# A nanobody against an Acidithiobacillus SCP2 sterol-binding domain-containing protein

Target sequence: MERFLSIPWMEAYAAHCSADEALAAALKGFNASIEYGWLDTDYPNVYLTLVNGLPHGVTETLPKKAQLRVHASRETWMRIHQRELSGKKAFLTQQLQFRGSMLTLLKYMDPFNATFRRMGDIPANF

Starting nanobody, numbered sequentially along the chain rather than by an antibody scheme: DVQLVESGGGLVQPGGSLRLSCAASESIAGIFFMAWYRQGPGEQRELVAVIFSSGSLHYADSVKGRFTISRDNAKNMVYLLMSNLRPEDTAVYYCNRARENPWGQGTQVTVSS

Folding the sequences together gives this model.
Amino acid sequence: MERFLSIPWMEAYAAHCSADEALAAALKGFNASIEYGWLDTDYPNVYLTLVNGLPHGVTETLPKKAQLRVHASRETWMRIHQRELSGKKAFLTQQLQFRGSMLTLLKYMDPFNATFRRMGDIPANF
Amino acid sequence: DVQLVESGGGLVQPGGSLRLSCAASESIAGIFFMAWYRQGPGEQRELVAVIFSSGSLHYADSVKGRFTISRDNAKNMVYLLMSNLRPEDTAVYYCNRARENPWGQGTQVTVSS
Repeated sequence: MERFLSIPWMEAYAAHCSADEALAAALKGFNASIEYGWLDTDYPNVYLTLVNGLPHGVTETLPKKAQLRVHASRETWMRIHQRELSGKKAFLTQQLQFRGSMLTLLKYMDPFNATFRRMGDIPANF
Repeated sequence: DVQLVESGGGLVQPGGSLRLSCAASESIAGIFFMAWYRQGPGEQRELVAVIFSSGSLHYADSVKGRFTISRDNAKNMVYLLMSNLRPEDTAVYYCNRARENPWGQGTQVTVSS
């Protein structure tokens, strides 16, 4: 069992999401690196790079073109992972802090919310 | 486009073993991950096993401890060693690079007495 948002955890999560045909179709056209991070824990950020909605890499090194950032407390990430709190609700209540293009977030809100729900499919330590 | 050709399927009795092969037309060394998927009759295609460029592996719960994914970058090959096969493993097996390729013909695995 890997730590939440570690490289091996994110690799398994990305492969898992890419196997969902409906989710992959909803993410077509999305090209960015996403920074996943912590508000209250000294763990490193992890970056998932998507090309046309498909995973192309996971790193802890800041990509030159990282455009979207999502950060939450350990407790908020645990609640999202346990499906006690949706990603959309966490964003709207400011428990999940987003930085990046709001137009992009709104365009892809539904598939992003689905990816947050999928986090619970991959076991994790916190 | 990278062409991927699956082979090695067949009819096997429960408890048996098979090794599937996936031949790639180009280098796979830099590809983020290669994976095996399977599709049983009337079912959706599901992820079975993943090998990442980092060397990390991931398996579906239903095959953990029985299946082993590996690759040979020099030969542009990905393998799936299947052991202790069960009737529920019956499916067409496909390989792909993170779903970036069109699906190939696959290779049929049938586990039956």

All structures, and all verdicts on whether a change helps, harms or preserves binding, are computed rather than measured.

## Across the three CDR loops

Problem 1. The binder's CDR3 residue Arg99 lies against target Ser18, Ala19 and Glu21, hydrogen-bonding to the Ser18 backbone and forming a salt bridge with Glu21. What does Arg99Gly do?

Solution. Predicted affinity falls sharply. Glycine only grazes target Leu54, and binder Glu100 stops packing against target His56. The lost contacts probably matter in this setting.

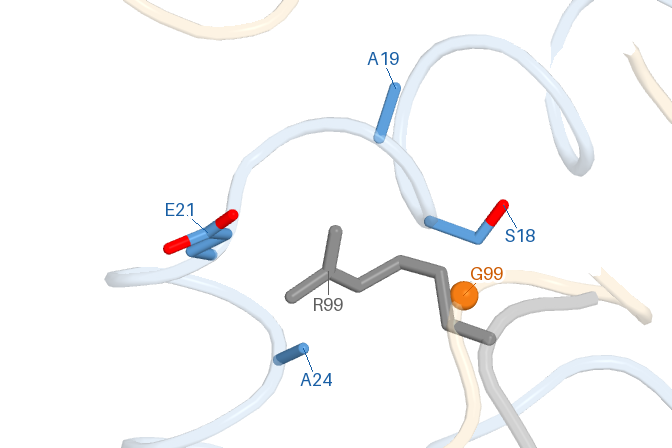
Arg99Gly near target Ser18, Ala19 and Glu21, with the old side chain gray, the new residue orange and the target's residues blue. Only one of the repeated predictions is pictured each time, with dashes for its possible hydrogen bonds; the description keeps to bonds found in a majority of the models.

Problem 2. Binder Phe32 covers target Glu11 and the strand from Pro55 to Val58. Binder Phe52 touches target Glu11 and Ala15, and binder Glu100 contacts target Leu54 and hydrogen-bonds to His56. How do Phe32Gln, Phe52Tyr and Glu100His fare together?

Solution. There is a large decrease in predicted affinity, and no reliable complex emerges. With three contacts altered at once, none can be singled out.

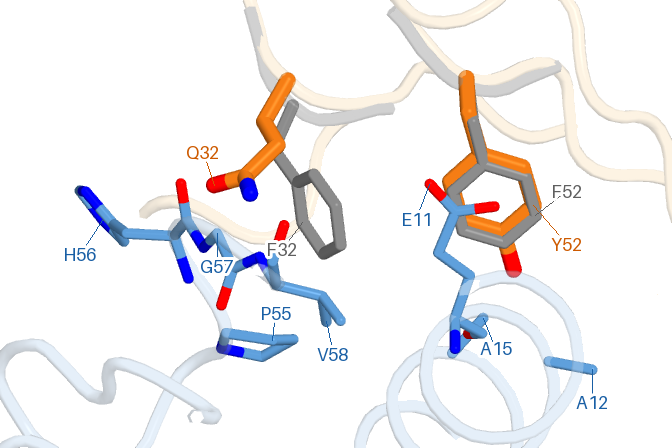
Phe32Gln and Phe52Tyr, overlaid on the earlier pose, near target Glu11, Ala15 and Pro55 to Val58.

Problem 3. Binder Ala98 brushes target Leu54 and Pro55, between the sites held by binder Phe52 (target Ala15) and Arg99 (target Glu21). What follows from Phe52Leu, Ala98Ser and Arg99Pro?

Solution. Predicted affinity falls steeply, leaving the binder's placement uncertain. Losing an aromatic ring or constraining CDR3 with proline could each contribute.

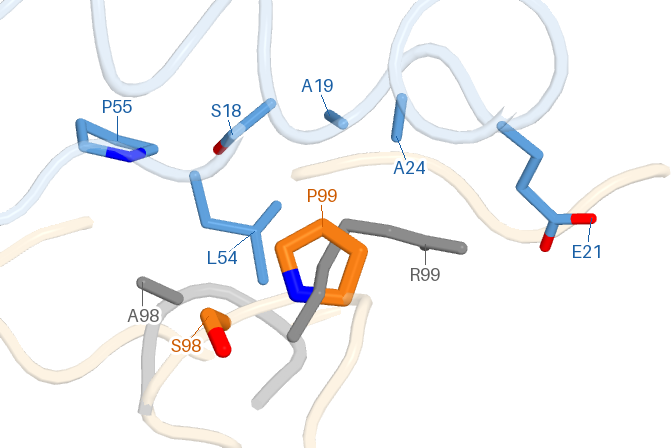
Arg99Pro and Ala98Ser, overlaid on the earlier pose, near target Ser18, Glu21, Leu54 and Pro55.

Problem 4. Binder Ile31 has no stable contact, binder Ser56 hydrogen-bonds to target Glu11, and binder Arg99 pairs with target Glu21. What happens with Ile31Val, Ser56Asn and Arg99Gly?

Solution. Predicted affinity rises, and this becomes the running best. Asn56 keeps the hydrogen bond, Val31 and Gly99 make no lasting contact, and Glu100 again loses its packing on target His56. Since Arg99Gly was costly alone, its companions apparently compensate, though the contacts do not show how.

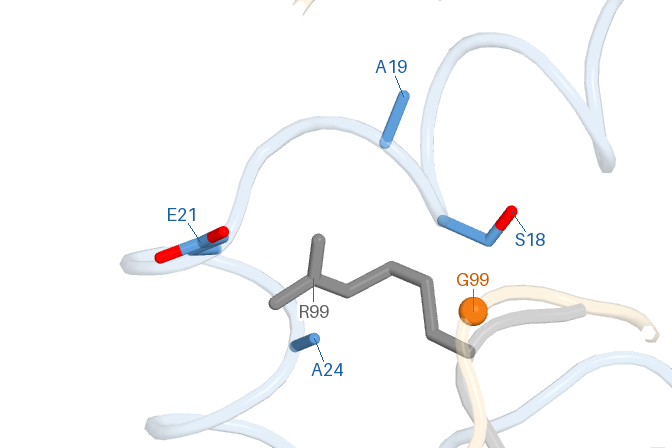
Arg99Gly near target Ser18, Ala19 and Glu21.

Problem 5. Binder Phe33 rests on target Ala15, Phe52 on target Glu11 and Ala15, and Ser54 hydrogen-bonds to target Glu11. What is the effect of Phe33Trp, Phe52Met and Ser54Asp?

Solution. Predicted affinity decreases greatly, with no dependable pose. Aspartate might repel Glu11 and tryptophan might crowd the helix, but the trial cannot separate these effects.

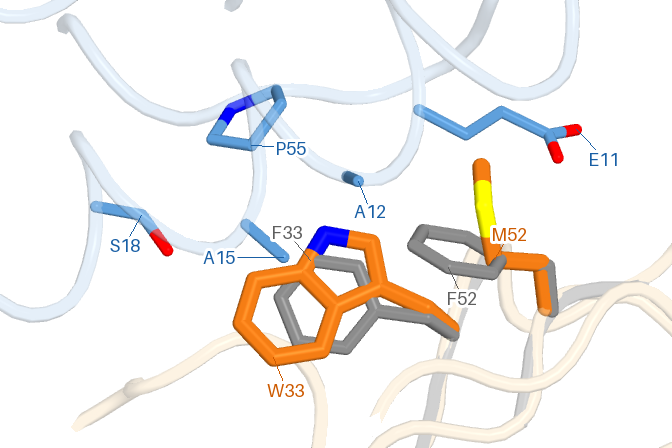
Phe33Trp and Phe52Met, overlaid on the earlier pose, near target Glu11, Ala15 and Ser18.

## CDR1 and CDR3

Problem 6. Binder Phe32 spans target Glu11 and Pro55 to Val58. What does Phe32Gln do alone?

Solution. Predicted affinity falls a long way, and the binder finds no convincing position. A flexible polar chain probably cannot replace a flat ring lying between helix and strand.

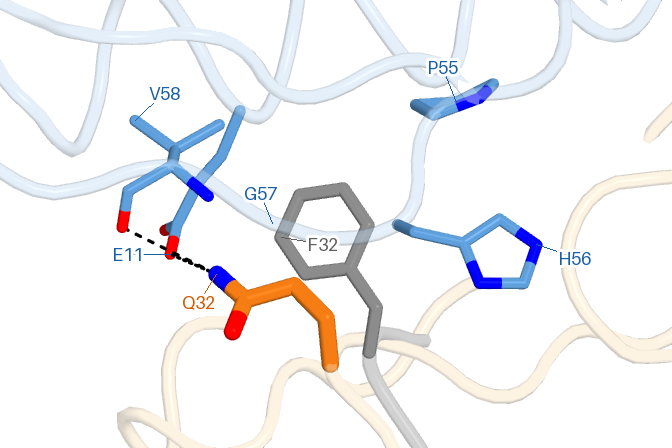
Phe32Gln near target Glu11 and Pro55 to Val58.

Problem 7. Binder Asn101, in CDR3, has no consistent target contact. What comes of Asn101Asp?

Solution. Predicted affinity is essentially unchanged, and the running best stays. Aspartate makes no stable contact either, which likely explains why its charge is tolerated.

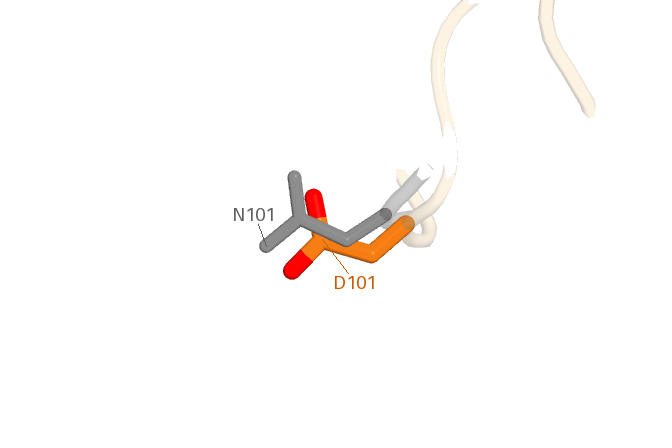
Asn101Asp, with no target residue close enough to draw.

Problem 8. Binder Gly30 has no stable contact, Phe33 sits on target Ala15, and Ala98 skims target Ser18, Leu54 and Pro55. How do Gly30Asn, Phe33Tyr and Ala98Lys perform?

Solution. The decrease in predicted affinity is large. Asn30 stays uninvolved, Tyr33 keeps Ala15 and hydrogen-bonds to Ser18, and Lys98 hydrogen-bonds to target His56. These contacts do not explain the loss, but they show that extra hydrogen bonds guarantee nothing.

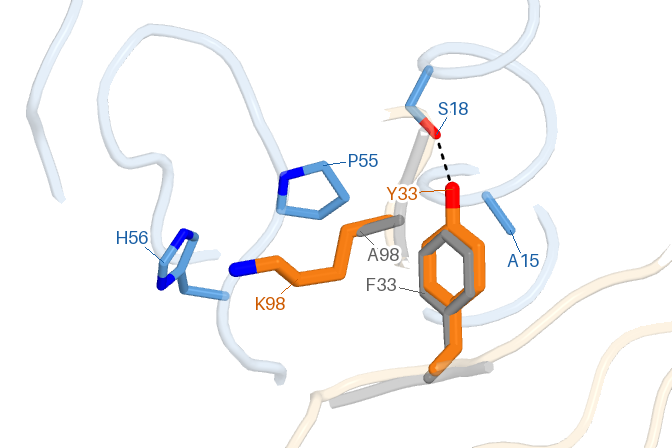
Ala98Lys and Phe33Tyr near target Ala15, Ser18, Pro55 and His56.

## The helix face at Glu11 and Ala15

Problem 9. Binder Asn56, in CDR2, hydrogen-bonds to target Glu11. What does the reversion Asn56Ser do?

Solution. Predicted affinity falls sharply, although serine also bonds to Glu11. This isolates Asn56 as important to the running best. Its longer amide may offer better geometry, but the contacts alone do not distinguish the two.

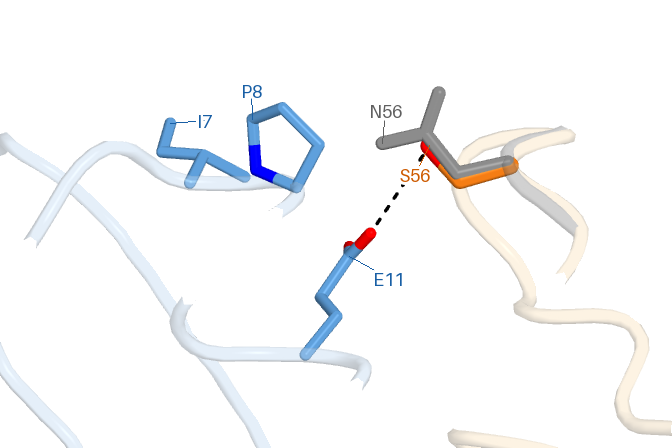
Asn56Ser near target Ile7, Pro8 and Glu11.

Problem 10. Binder Phe33, in CDR1, packs against target Ala15. What is the result of Phe33Met?

Solution. Predicted affinity increases, so Met33 is carried forward. It keeps the Ala15 contact, and binder Ala98 now packs against target Pro55. A slimmer, flexible hydrophobic chain may let the neighbouring loop settle closer.

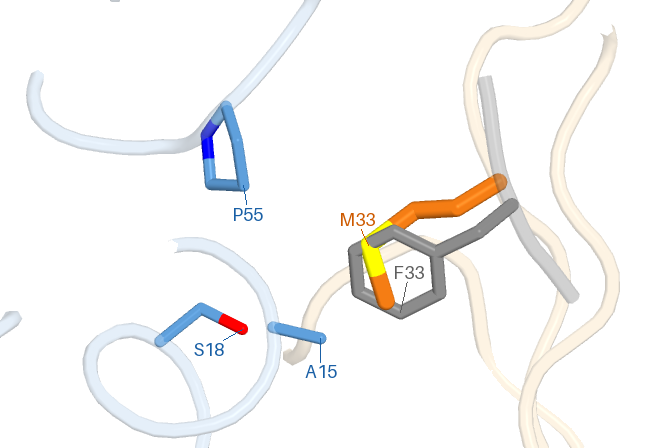
Phe33Met near target Ala15, Ser18 and Pro55.

Problem 11. Binder Ser54, in CDR2, hydrogen-bonds to target Glu11. How does Ser54Ala fare?

Solution. Predicted affinity decreases steeply. Alanine has no hydroxyl and loses the contact. Binder Tyr37, in the framework, newly reaches target Ser18 and Ala19, apparently without making up for that bond.

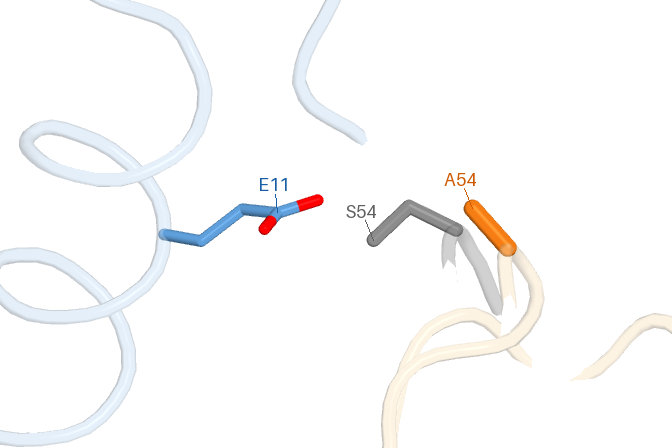
Ser54Ala beside target Glu11.

Problem 12. Binder Phe32 covers target Glu11 and Pro55 to Val58, Phe52 touches target Glu11 and Ala15, and Glu100 holds target Leu54 and His56. What do Phe32Lys, Phe52Asp and Glu100Ala do?

Solution. Predicted affinity falls heavily, and no trustworthy pose remains. Charges replace two rings while a hydrogen-bonding side chain disappears, and any of these could be responsible.

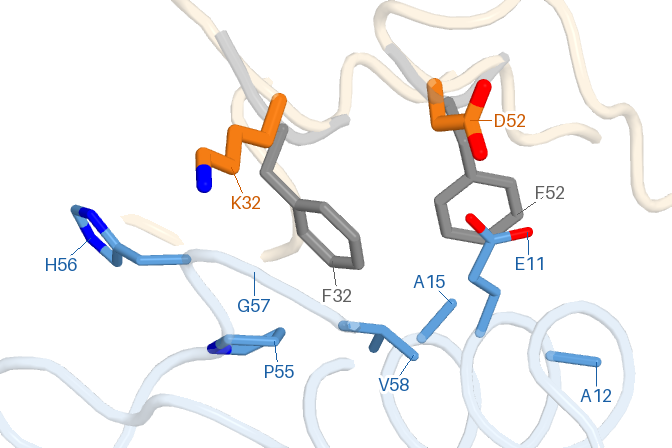
Phe32Lys and Phe52Asp, overlaid on the earlier pose, near target Glu11, Ala15 and Pro55 to Val58.

Problem 13. Binder Ser54 offers a hydroxyl to the negatively charged target Glu11. What happens with Ser54Arg?

Solution. A large fall in predicted affinity follows. Arginine forms a salt bridge with Glu11 and touches target Ile7, while binder Tyr37 again meets target Ser18 and Ala19. Taken with alanine, this suggests that the site needs a small hydrogen-bond donor more than an opposite charge.

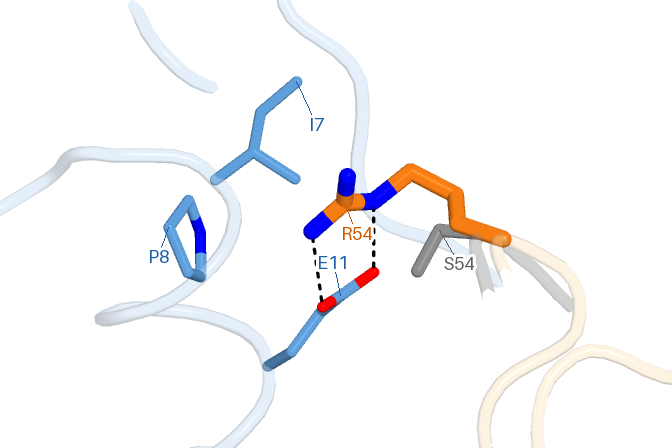
Ser54Arg near target Ile7, Pro8 and Glu11.

## Between helix and strand

Problem 14. Binder Met33 rests on target Ala15, Glu100 contacts target Leu54 and hydrogen-bonds to His56, and Asn101 has no stable partner. What do Met33Tyr, Glu100Gly and Asn101Phe bring?

Solution. Predicted affinity decreases sharply. Tyr33 keeps Ala15 and bonds to target Ser18, Phe101 packs against target Ala19 and Glu21, and binder Tyr37 and Trp103 also reach Ala19. Gly100 loses the strand, however, and binder Leu47 leaves Ala15. The exchange seems unfavorable, though no single substitution can be blamed.

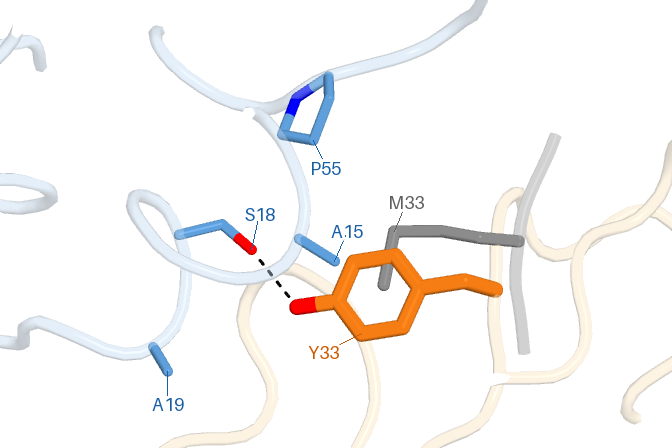
Met33Tyr near target Ala15, Ser18, Ala19 and Pro55.

Problem 15. Binder Phe32 lies across target Glu11 and Pro55 to Val58. What does Phe32Ser do?

Solution. Predicted affinity falls greatly, and the pose becomes unreliable. Serine is presumably too small and polar to cover this patch.

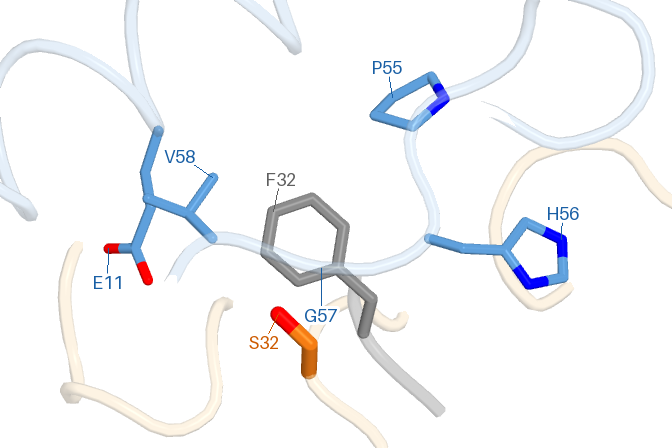
Phe32Ser near target Glu11 and Pro55 to Val58.

Problem 16. At that same patch, how does the hydrophobic substitution Phe32Met fare?

Solution. Again the decrease in predicted affinity is large, with no well-defined complex. Together with glutamine and serine, this suggests that the ring's shape matters as well as its hydrophobicity.

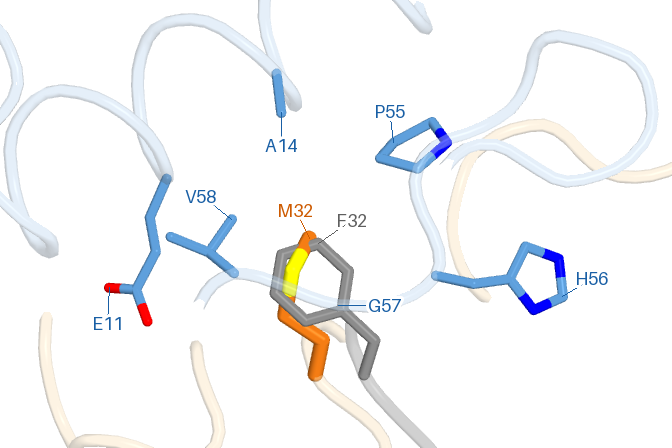
Phe32Met near target Glu11, Ala14 and Pro55 to Val58.

Problem 17. Binder Ala98, in CDR3, packs against target Pro55. What is the effect of Ala98Asn?

Solution. Predicted affinity rises, giving a new running best. Asn98 packs against target His56, as binder Glu100 does once more, and binder Met33 reaches target Pro55. The modestly larger side chain appears to improve the fit along the strand.

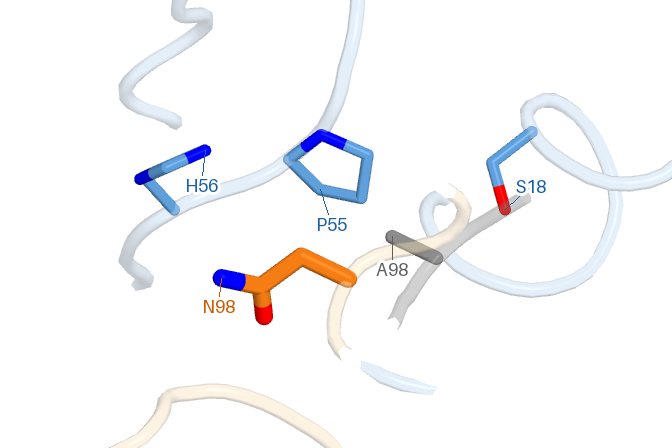
Ala98Asn near target Ser18, Pro55 and His56.

## CDR2 at Glu11

Problem 18. Binder Asn56 hydrogen-bonds to target Glu11. What does Asn56Lys do?

Solution. Predicted affinity falls. Despite its positive charge, lysine only grazes target Pro8 and Glu11. Binder Tyr37 gains target Ala19, and binder Arg45 forms a salt bridge with target Glu21, but these seem not to repay the lost hydrogen bond.

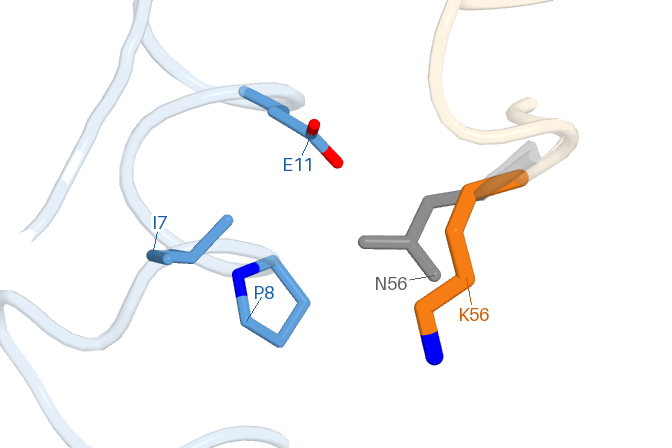
Asn56Lys near target Ile7, Pro8 and Glu11.

Problem 19. With binder Asn56 still bonded to target Glu11, what comes of Asn56Trp?

Solution. Predicted affinity decreases steeply. Tryptophan packs against target Pro8 and loses the Glu11 bond, while the same Tyr37 and Arg45 contacts appear. Comparing serine, lysine and tryptophan suggests that asparagine has the right reach as well as the right chemistry.

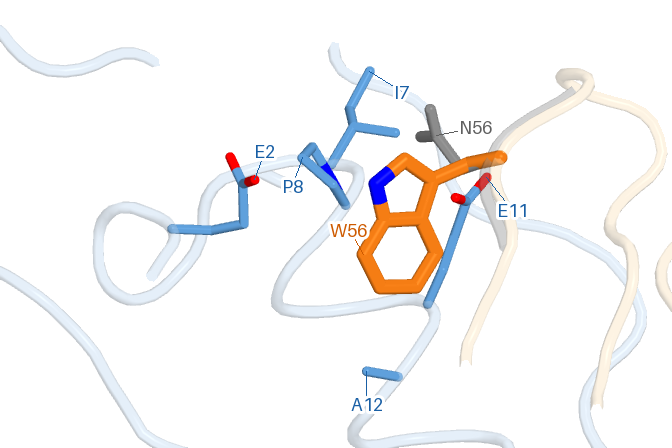
Asn56Trp near target Ile7, Pro8, Glu11 and Ala12.

## What this target wants from a binder

The overall best design comes from trial 17 and carries Ile31Val, Phe33Met, Ser56Asn, Ala98Asn and Arg99Gly. Its predicted affinity is far above that of the start, and its interface is modelled with confidence.

Final sequence: DVQLVESGGGLVQPGGSLRLSCAASESIAGVFMMAWYRQGPGEQRELVAVIFSSGNLHYADSVKGRFTISRDNAKNMVYLLMSNLRPEDTAVYYCNRNGENPWGQGTQVTVSS

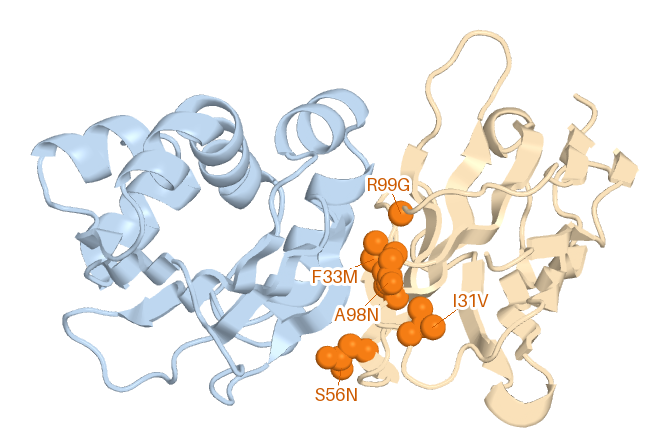
The whole final complex, with the target pale blue, the binder pale orange and the side chains that differ from the start as orange spheres.

The predictions favor a binder that grips both the helix bearing target Glu11 and Ala15 and the strand from target Leu54 to Val58. Binder Phe32 bridges them, and every replacement tried left the pose uncertain. Target Glu11 is best served by compact, neutral hydrogen-bond donors, binder Ser54 and Asn56. Binder Met33 supplies a flexible hydrophobic chain against target Ala15 and Pro55, and binder Asn98 a modest amide against target His56.

Binder Phe52 on target Ala15 and Glu100 on target His56 look worth keeping, though they were changed only in combinations. Binder Leu47 and His58 add packing along the helix but were never varied. Binder position 101 accepts aspartate, and Arg99 proved dispensable only alongside other substitutions.

The predictions argue against removing the ring at binder position 32, dropping the hydroxyl at 54, or placing long or bulky side chains at 54 and 56, even positively charged ones. They also give little reason to pursue target Ser18, Ala19 and Glu21 at the expense of Glu11 or the strand.